The target is a Transposase IS200-like domain-containing protein from the Bacteroidota/Chlorobiota group.

Target sequence: MEFTSHELYHVYNRGNNQQPIFYERENYLFFIKKMRRHLTNCSEVLAYCLMPNHFHWLLFVNDTEDSNSRHPLNQKIGTLFSSYTQSINKRYDRTGSLFQQKTKSIHIDSKKQAITTFFYIHQNPIRAQLVGEMADWPYSSVPDYMGKRRGTLVNKECAYSLLDLDSDSVTNKSKKDLDF

Starting minibinder sequence: MTLEEQLEATRKIMMAIQDKMQAFVDAELEDSDSPEQNMKILSTLKPFAKEWLKYWAVEKALIALIAAQ

The predicted pose of the binder on its target:
Amino acid sequence: MEFTSHELYHVYNRGNNQQPIFYERENYLFFIKKMRRHLTNCSEVLAYCLMPNHFHWLLFVNDTEDSNSRHPLNQKIGTLFSSYTQSINKRYDRTGSLFQQKTKSIHIDSKKQAITTFFYIHQNPIRAQLVGEMADWPYSSVPDYMGKRRGTLVNKECAYSLLDLDSDSVTNKSKKDLDF
Amino acid sequence: MTLEEQLEATRKIMMAIQDKMQAFVDAELEDSDSPEQNMKILSTLKPFAKEWLKYWAVEKALIALIAAQ
């Protein structure tokens, strides 16, 4: 994957052979902590949803001080997956990779696409019938946007600015059935 | 207490647990991703996830009872 500074990307991957990435609830929280360590010094997380066997991120790519030919975000994502996988392998007495070899990345080149992707990511738990309301899934950014949680992993101000959204519009659209 | 008052009290407890758990999740790691540190992080997170889930189940039960009134 290649990432360009000041651009938006929809990043997602899934478990090998459709197996779970997250076996227990603390695994989700551990992954969120890894996201903070590995993503936030070179990107802004605008939205995320961790599903039992896959995840989705909406990322804004920051400038770096380094002038090398490739943005470091791809390497940091690889380190995140390796660190998470090694820990899960040790905890659950398994071997091998957890994630598919190729992480998917979609460059987002319009505000309309960014807004659509933002709500698509947050609607995953409803579409998968895991919960009846988006905010009931604790392993997405929805509770932070709706004031039910005070997490700092998502940069809400950056999301509101880039997507021309405010807290009222996010709350109202999160309660509506949107075609995505 | 009414069901609505019990729901509000439950939500305050959930928020307090969530705030403590979130502060731990939001804290940056000081050292490298050592296997020993990662196992301690998982062990620390397990009781938080369990306690939050307990009150989440209470909240859902109260919501259902209010809707049945």

Every structure here was modelled, and every statement about binding is a prediction drawn from those models, not a measurement.

The first design made two binder swaps, V25I and S43D. Val25, in helix 1, had rested against target Ile32 and Lys33, while Ser43, in helix 2, had only grazed target Arg91. With both swaps introduced, predicted binding improved greatly, and this design became the running best. Ile25 lay against target Leu29 and Lys33, and Asp43 formed a salt bridge with Arg91. Added hydrophobic bulk and charge pairing may both have helped.

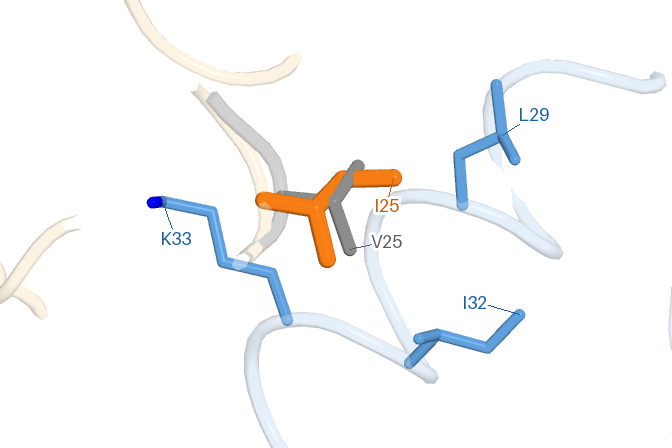
V25I beside target Leu29, Ile32 and Lys33, with the old side chain gray, the new one orange and target residues blue. In every panel, a dashed line is a polar contact in that particular model; the text follows the consensus of the predictions, so the two can differ.

Next came F24V in helix 1 and I41D in helix 2. Both old side chains had touched target Lys33, and Ile41 also met target Phe30. The pair was predicted to be affinity-enhancing and was carried forward. Val24 kept a backbone hydrogen bond to Lys33, while Asp41 retained both neighbours and added a salt bridge to that lysine. The bridge is a plausible cause, although neither swap was tested alone, and binder Glu28 also gained a bridge to target Arg36.

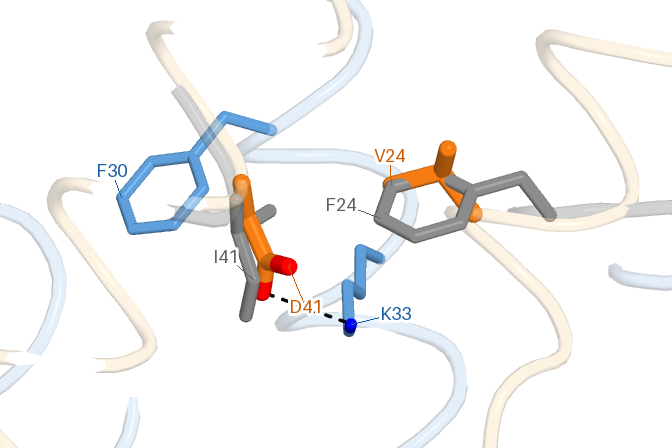
I41D and F24V with target Phe30 and Lys33.

E28Q changed the binder loop glutamate that paired with target Arg36. Per the model, it lowered affinity sharply, so the running best stood. Gln28 made no lasting contact. Since the two side chains are nearly the same size, the lost charge was the likely cause.

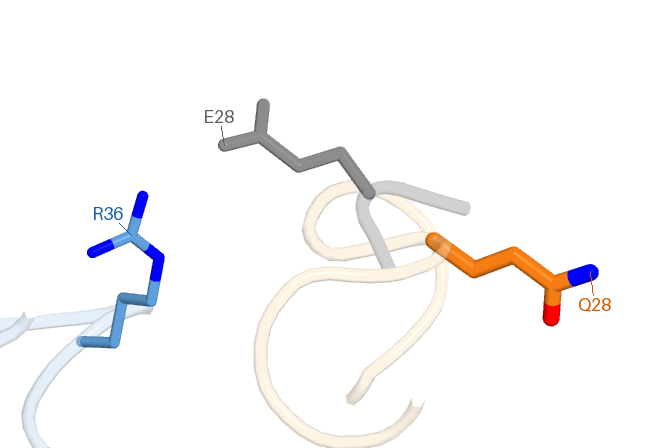
E28Q with target Arg36.

M21E replaced a helix 1 methionine that lay against target Leu29. When it entered the running best, predicted binding improved, and the swap was kept. Glu21 still touched Leu29 and also formed a salt bridge with target Arg25. Glutamate probably suited this spot because its methylene groups could cover the leucine while its carboxylate reached the arginine.

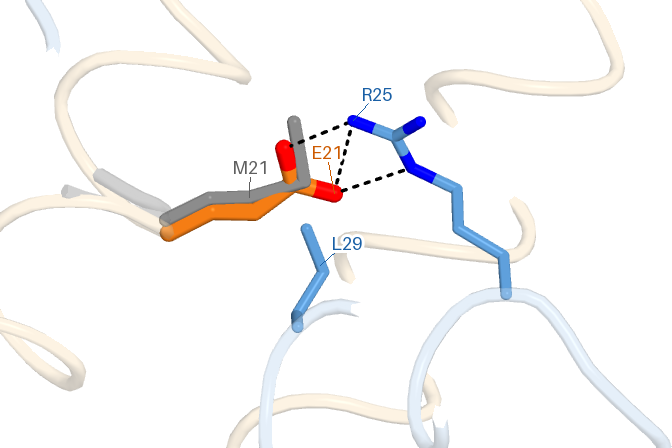
M21E with target Arg25 and Leu29.

S32Y and D33H altered the binder loop. Ser32 had hydrogen-bonded to target Arg37, and Asp33 had engaged target Lys34, Arg37, His38 and Ser83. The computed verdict was affinity-neutral, and neither swap was retained. Tyr32 leaned on Arg37, while His33 lost the aspartate's salt bridge and hydrogen bonds. Either the tyrosine compensated or those polar contacts contributed little.

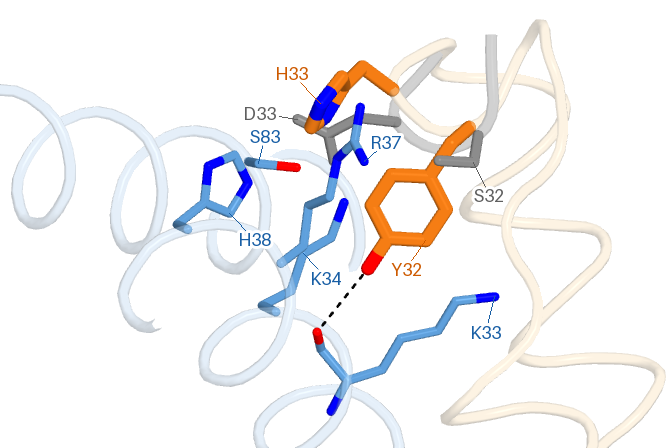
D33H and S32Y with target Lys33, Lys34, Arg37, His38 and Ser83.

V24L enlarged a helix 1 residue that had a backbone hydrogen bond to target Lys33. The model suggested about the same affinity, so valine stayed. Leu24 kept that bond, which needs no particular side chain. Binder Ala27 gained a backbone bond to Lys33 as binder Asp41 lost its bridge there, possibly an even trade.

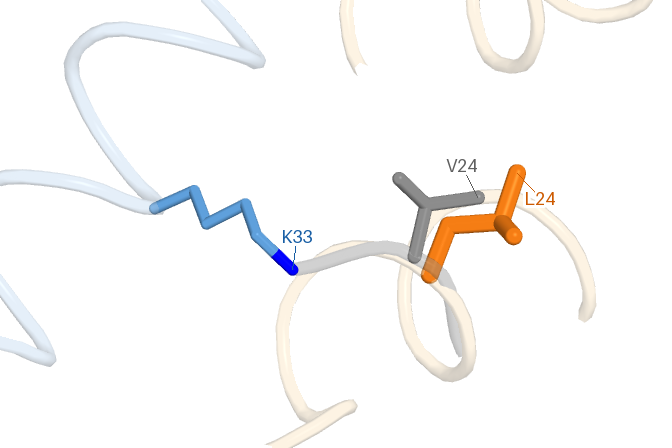
V24L with target Lys33.

A27Q lengthened a binder loop residue that only brushed target Lys33. Placed in the running best, it left predicted binding essentially unchanged and was set aside. Gln27 made the same glancing contact, its amide apparently finding no partner.

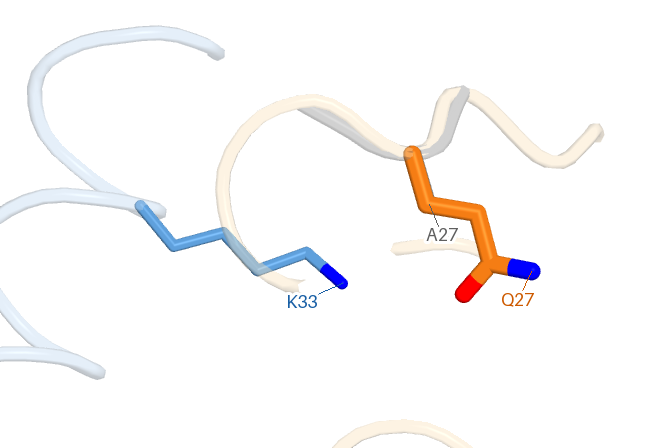
A27Q with target Lys33.

M15Q and M39Q replaced a methionine in each binder helix. Met15 had lain along target Lys148, Arg149 and Arg150, and Met39 against target Ser87, Lys90 and Arg91. The pair was labelled affinity-neutral by prediction and was not kept. Gln15 touched only Arg150, while Gln39 stayed against Lys90 and hydrogen-bonded to Arg91 and the Ser87 backbone. Polar bonds may have made up for lost packing.

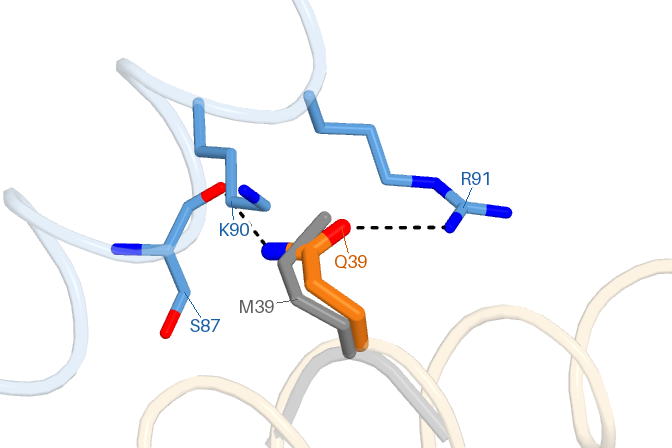
M39Q with target Ser87, Lys90 and Arg91.

A9E and L29T followed. Binder Ala9, in helix 1, had no stable target contact, and binder Leu29, in the loop, skimmed target Arg37. According to the model, affinity hardly moved, and the running best remained. Neither new residue engaged the target, which probably explains the indifference.

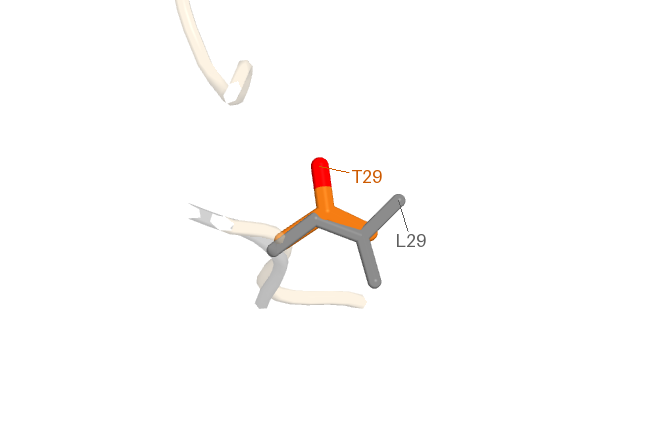
L29T in the binder, with no target residue near enough to draw.

Q18F and L42F put an aromatic ring on each binder helix. Gln18 had sat at the fringe of target Arg25, Lys148 and Arg149, and Leu42 against target Glu26 and Phe30. With these swaps, predicted binding weakened greatly, and both were dropped. Phe18 met target Arg149 and Gly151, and Phe42 extended its reach to target Ser87 and Arg91, but binder Gln22 lost its hold on target Gly151 and Thr152. One or both rings may have disturbed the surrounding fit.

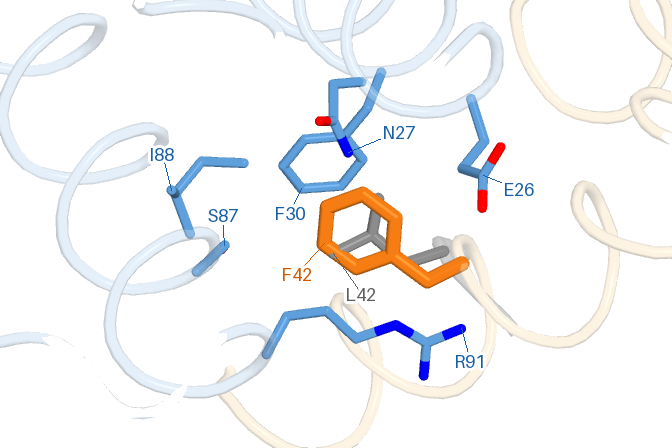
L42F with target Glu26, Asn27, Phe30, Ser87, Ile88 and Arg91.

L42I and K60I both lay in helix 2, where Leu42 touched target Glu26 and Phe30 and Lys60 had no steady partner. The prediction was affinity-neutral, and neither was adopted. Ile42 kept Phe30 but exchanged Glu26 for target Arg91, and binder Lys46 lost its salt bridges. An aliphatic residue of leucine's size seemed sufficient at position 42.

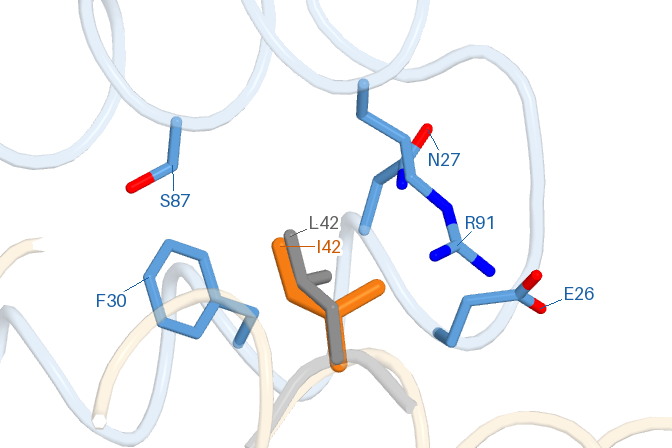
L42I with target Glu26, Asn27, Phe30, Ser87 and Arg91.

I25W replaced the helix 1 isoleucine nestled among target Leu29, Ile32 and Lys33. Per the model, it lowered affinity, so isoleucine stayed. Trp25 kept those neighbours and hydrogen-bonded to the backbone of target Leu29, but binder Met15, Gln22 and Asp26 each lost some contact. The large indole probably nudged the helix out of position.

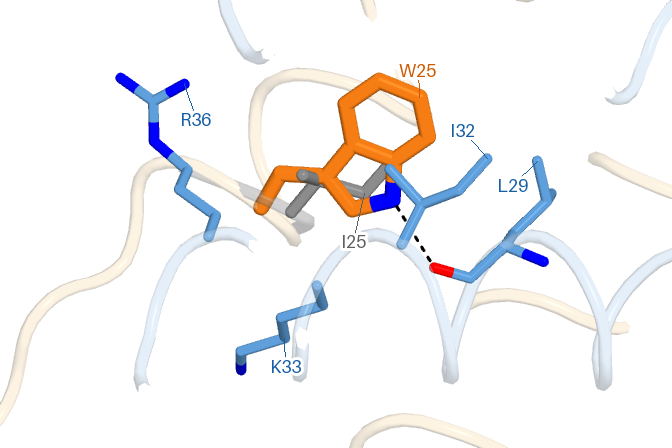
I25W with target Leu29, Ile32, Lys33 and Arg36.

Q22T and W56R came together. Gln22, in helix 1, had touched target Gly151 and hydrogen-bonded to target Thr152, while Trp56, in helix 2, covered target Pro138. Introducing them left modelled binding much the same, and the running best held. Thr22 lost the hydrogen bond, whereas Arg56 made one to the backbone of target Asp136, perhaps offsetting the losses.

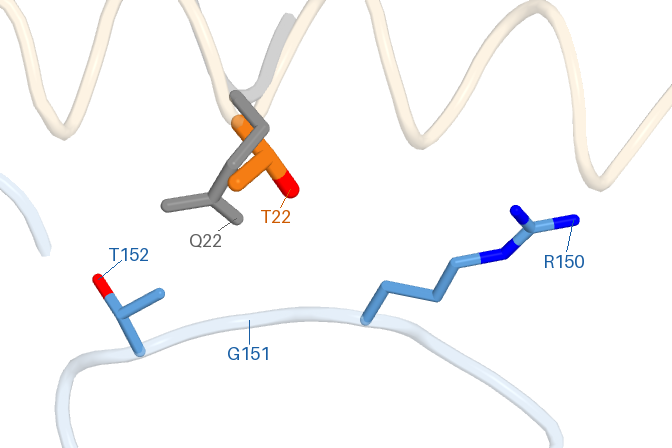
Q22T with target Arg150, Gly151 and Thr152.

D26G and K46Y removed a charge from each binder helix. Asp26 had bonded to target Arg36 and Thr152, and Lys46 had salt-bridged to target Glu24 and Glu26. The design was computed to be affinity-neutral and was not taken forward. Gly26 scarcely reached Arg36, Tyr46 rested on Glu26, and binder Asp19 gained packing against target Arg150. The contacts do not explain why the losses cost so little.

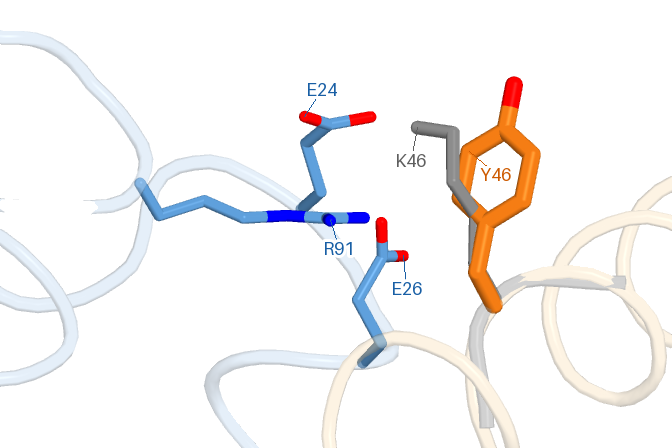
K46Y with target Glu24, Glu26 and Arg91.

A49W and W52Q changed helix 2, where Ala49 had sat against target Arg25 and Glu26, and Trp52 against target Arg25 and Pro138. The model indicated far lower affinity, and the pair was rejected. The binder could not be placed reliably, so its new contacts are unknown. Crowding at position 49 and loss of the ring at position 52 are both possible causes.

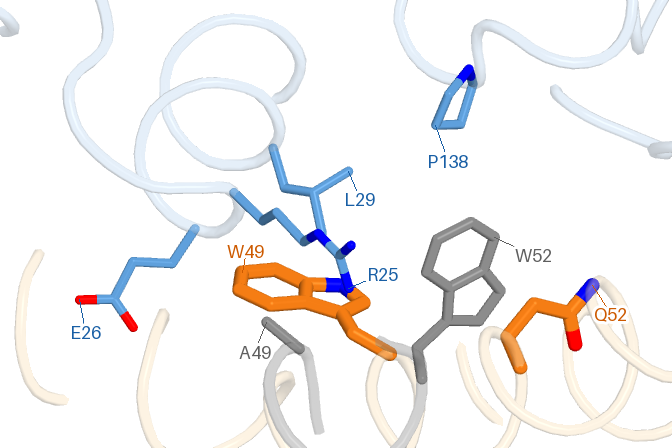
A49W and W52Q with target Arg25, Glu26, Leu29 and Pro138.

K46H changed only the binder lysine that bridged to target Glu24 and Glu26. In the running best, it left predicted binding essentially unchanged, and lysine was retained. His46 touched and hydrogen-bonded to Glu26, suggesting that the salt bridges were dispensable.

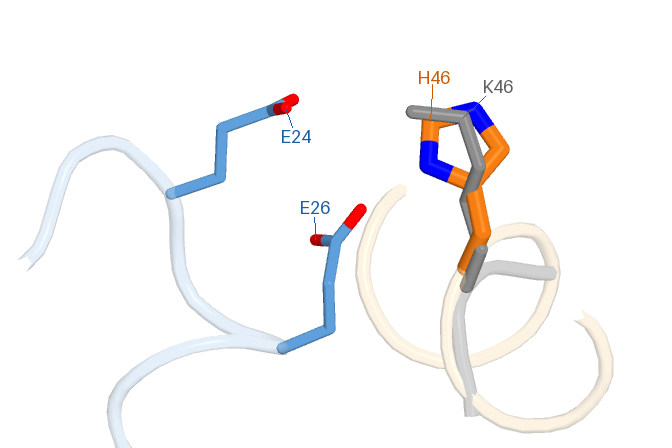
K46H with target Glu24 and Glu26.

A27I and D33N returned to the binder loop, where Ala27 grazed target Lys33 and Asp33 had a salt bridge to target Lys34 among its polar contacts. The predicted effect was neutral, and neither was kept. Ile27 made a backbone hydrogen bond to Lys33, and Asn33 hydrogen-bonded to target Lys34 and Ser83. As with histidine, position 33 seemed able to do without its negative charge.

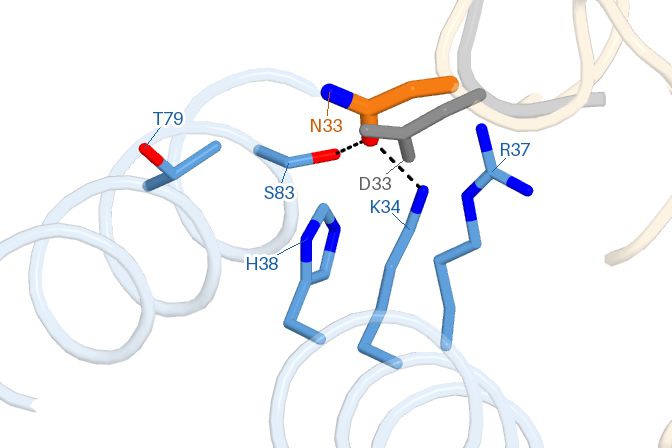
D33N with target Lys34, Arg37, His38, Thr79 and Ser83.

A61V altered a helix 2 alanine with no persistent target contact. Per the model, it probably did not alter affinity, and it was left out. Val61 likewise found no partner, as expected for a position outside the interface.

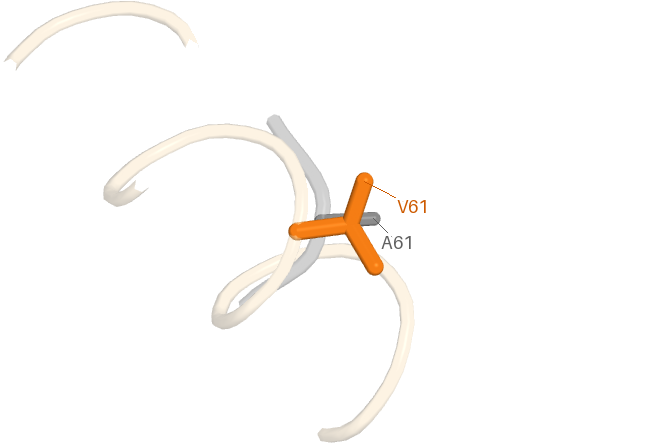
A61V, with no target residue near enough to draw.

The best design overall was the fourth, carrying M21E, F24V, V25I, I41D and S43D. Its interface was modelled with confidence, and its predicted binding was far better than that of the start.

Final sequence: MTLEEQLEATRKIMMAIQDKEQAVIDAELEDSDSPEQNMKDLDTLKPFAKEWLKYWAVEKALIALIAAQ

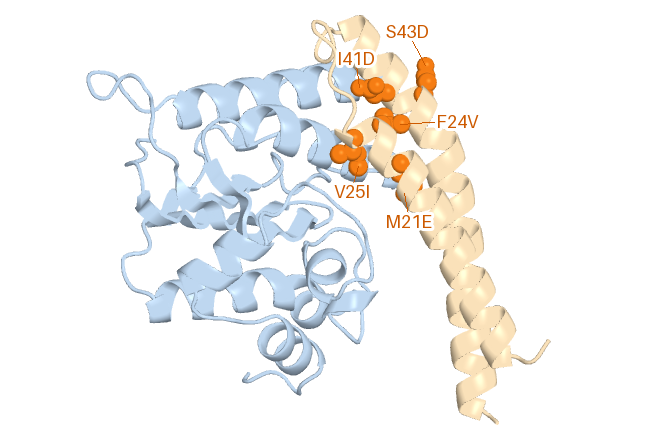
The whole final complex, with the target pale blue, the binder pale orange and side chains that differ from the start as orange spheres.

The predictions favored a binder that met this target's basic surface with acidic side chains. The clearest cases were binder Glu28 facing target Arg36 and binder Glu21 facing target Arg25. Binder Asp41 and Asp43, facing target Lys33 and Arg91 respectively, fit the pattern, although each arrived with a second swap. Over target Leu29, Phe30 and Ile32, the favored design placed medium aliphatic residues: Ile25, Leu42 (where isoleucine was tolerated) and Leu45, which was never varied. Charge appeared optional at binder positions 26, 33 and 46.

The predictions argued against neutralizing binder Glu28 or putting tryptophan at position 25. On the evidence of paired swaps only, they also favored avoiding phenylalanines at binder positions 18 and 42, and keeping the small Ala49 and aromatic Trp52 against target Arg25.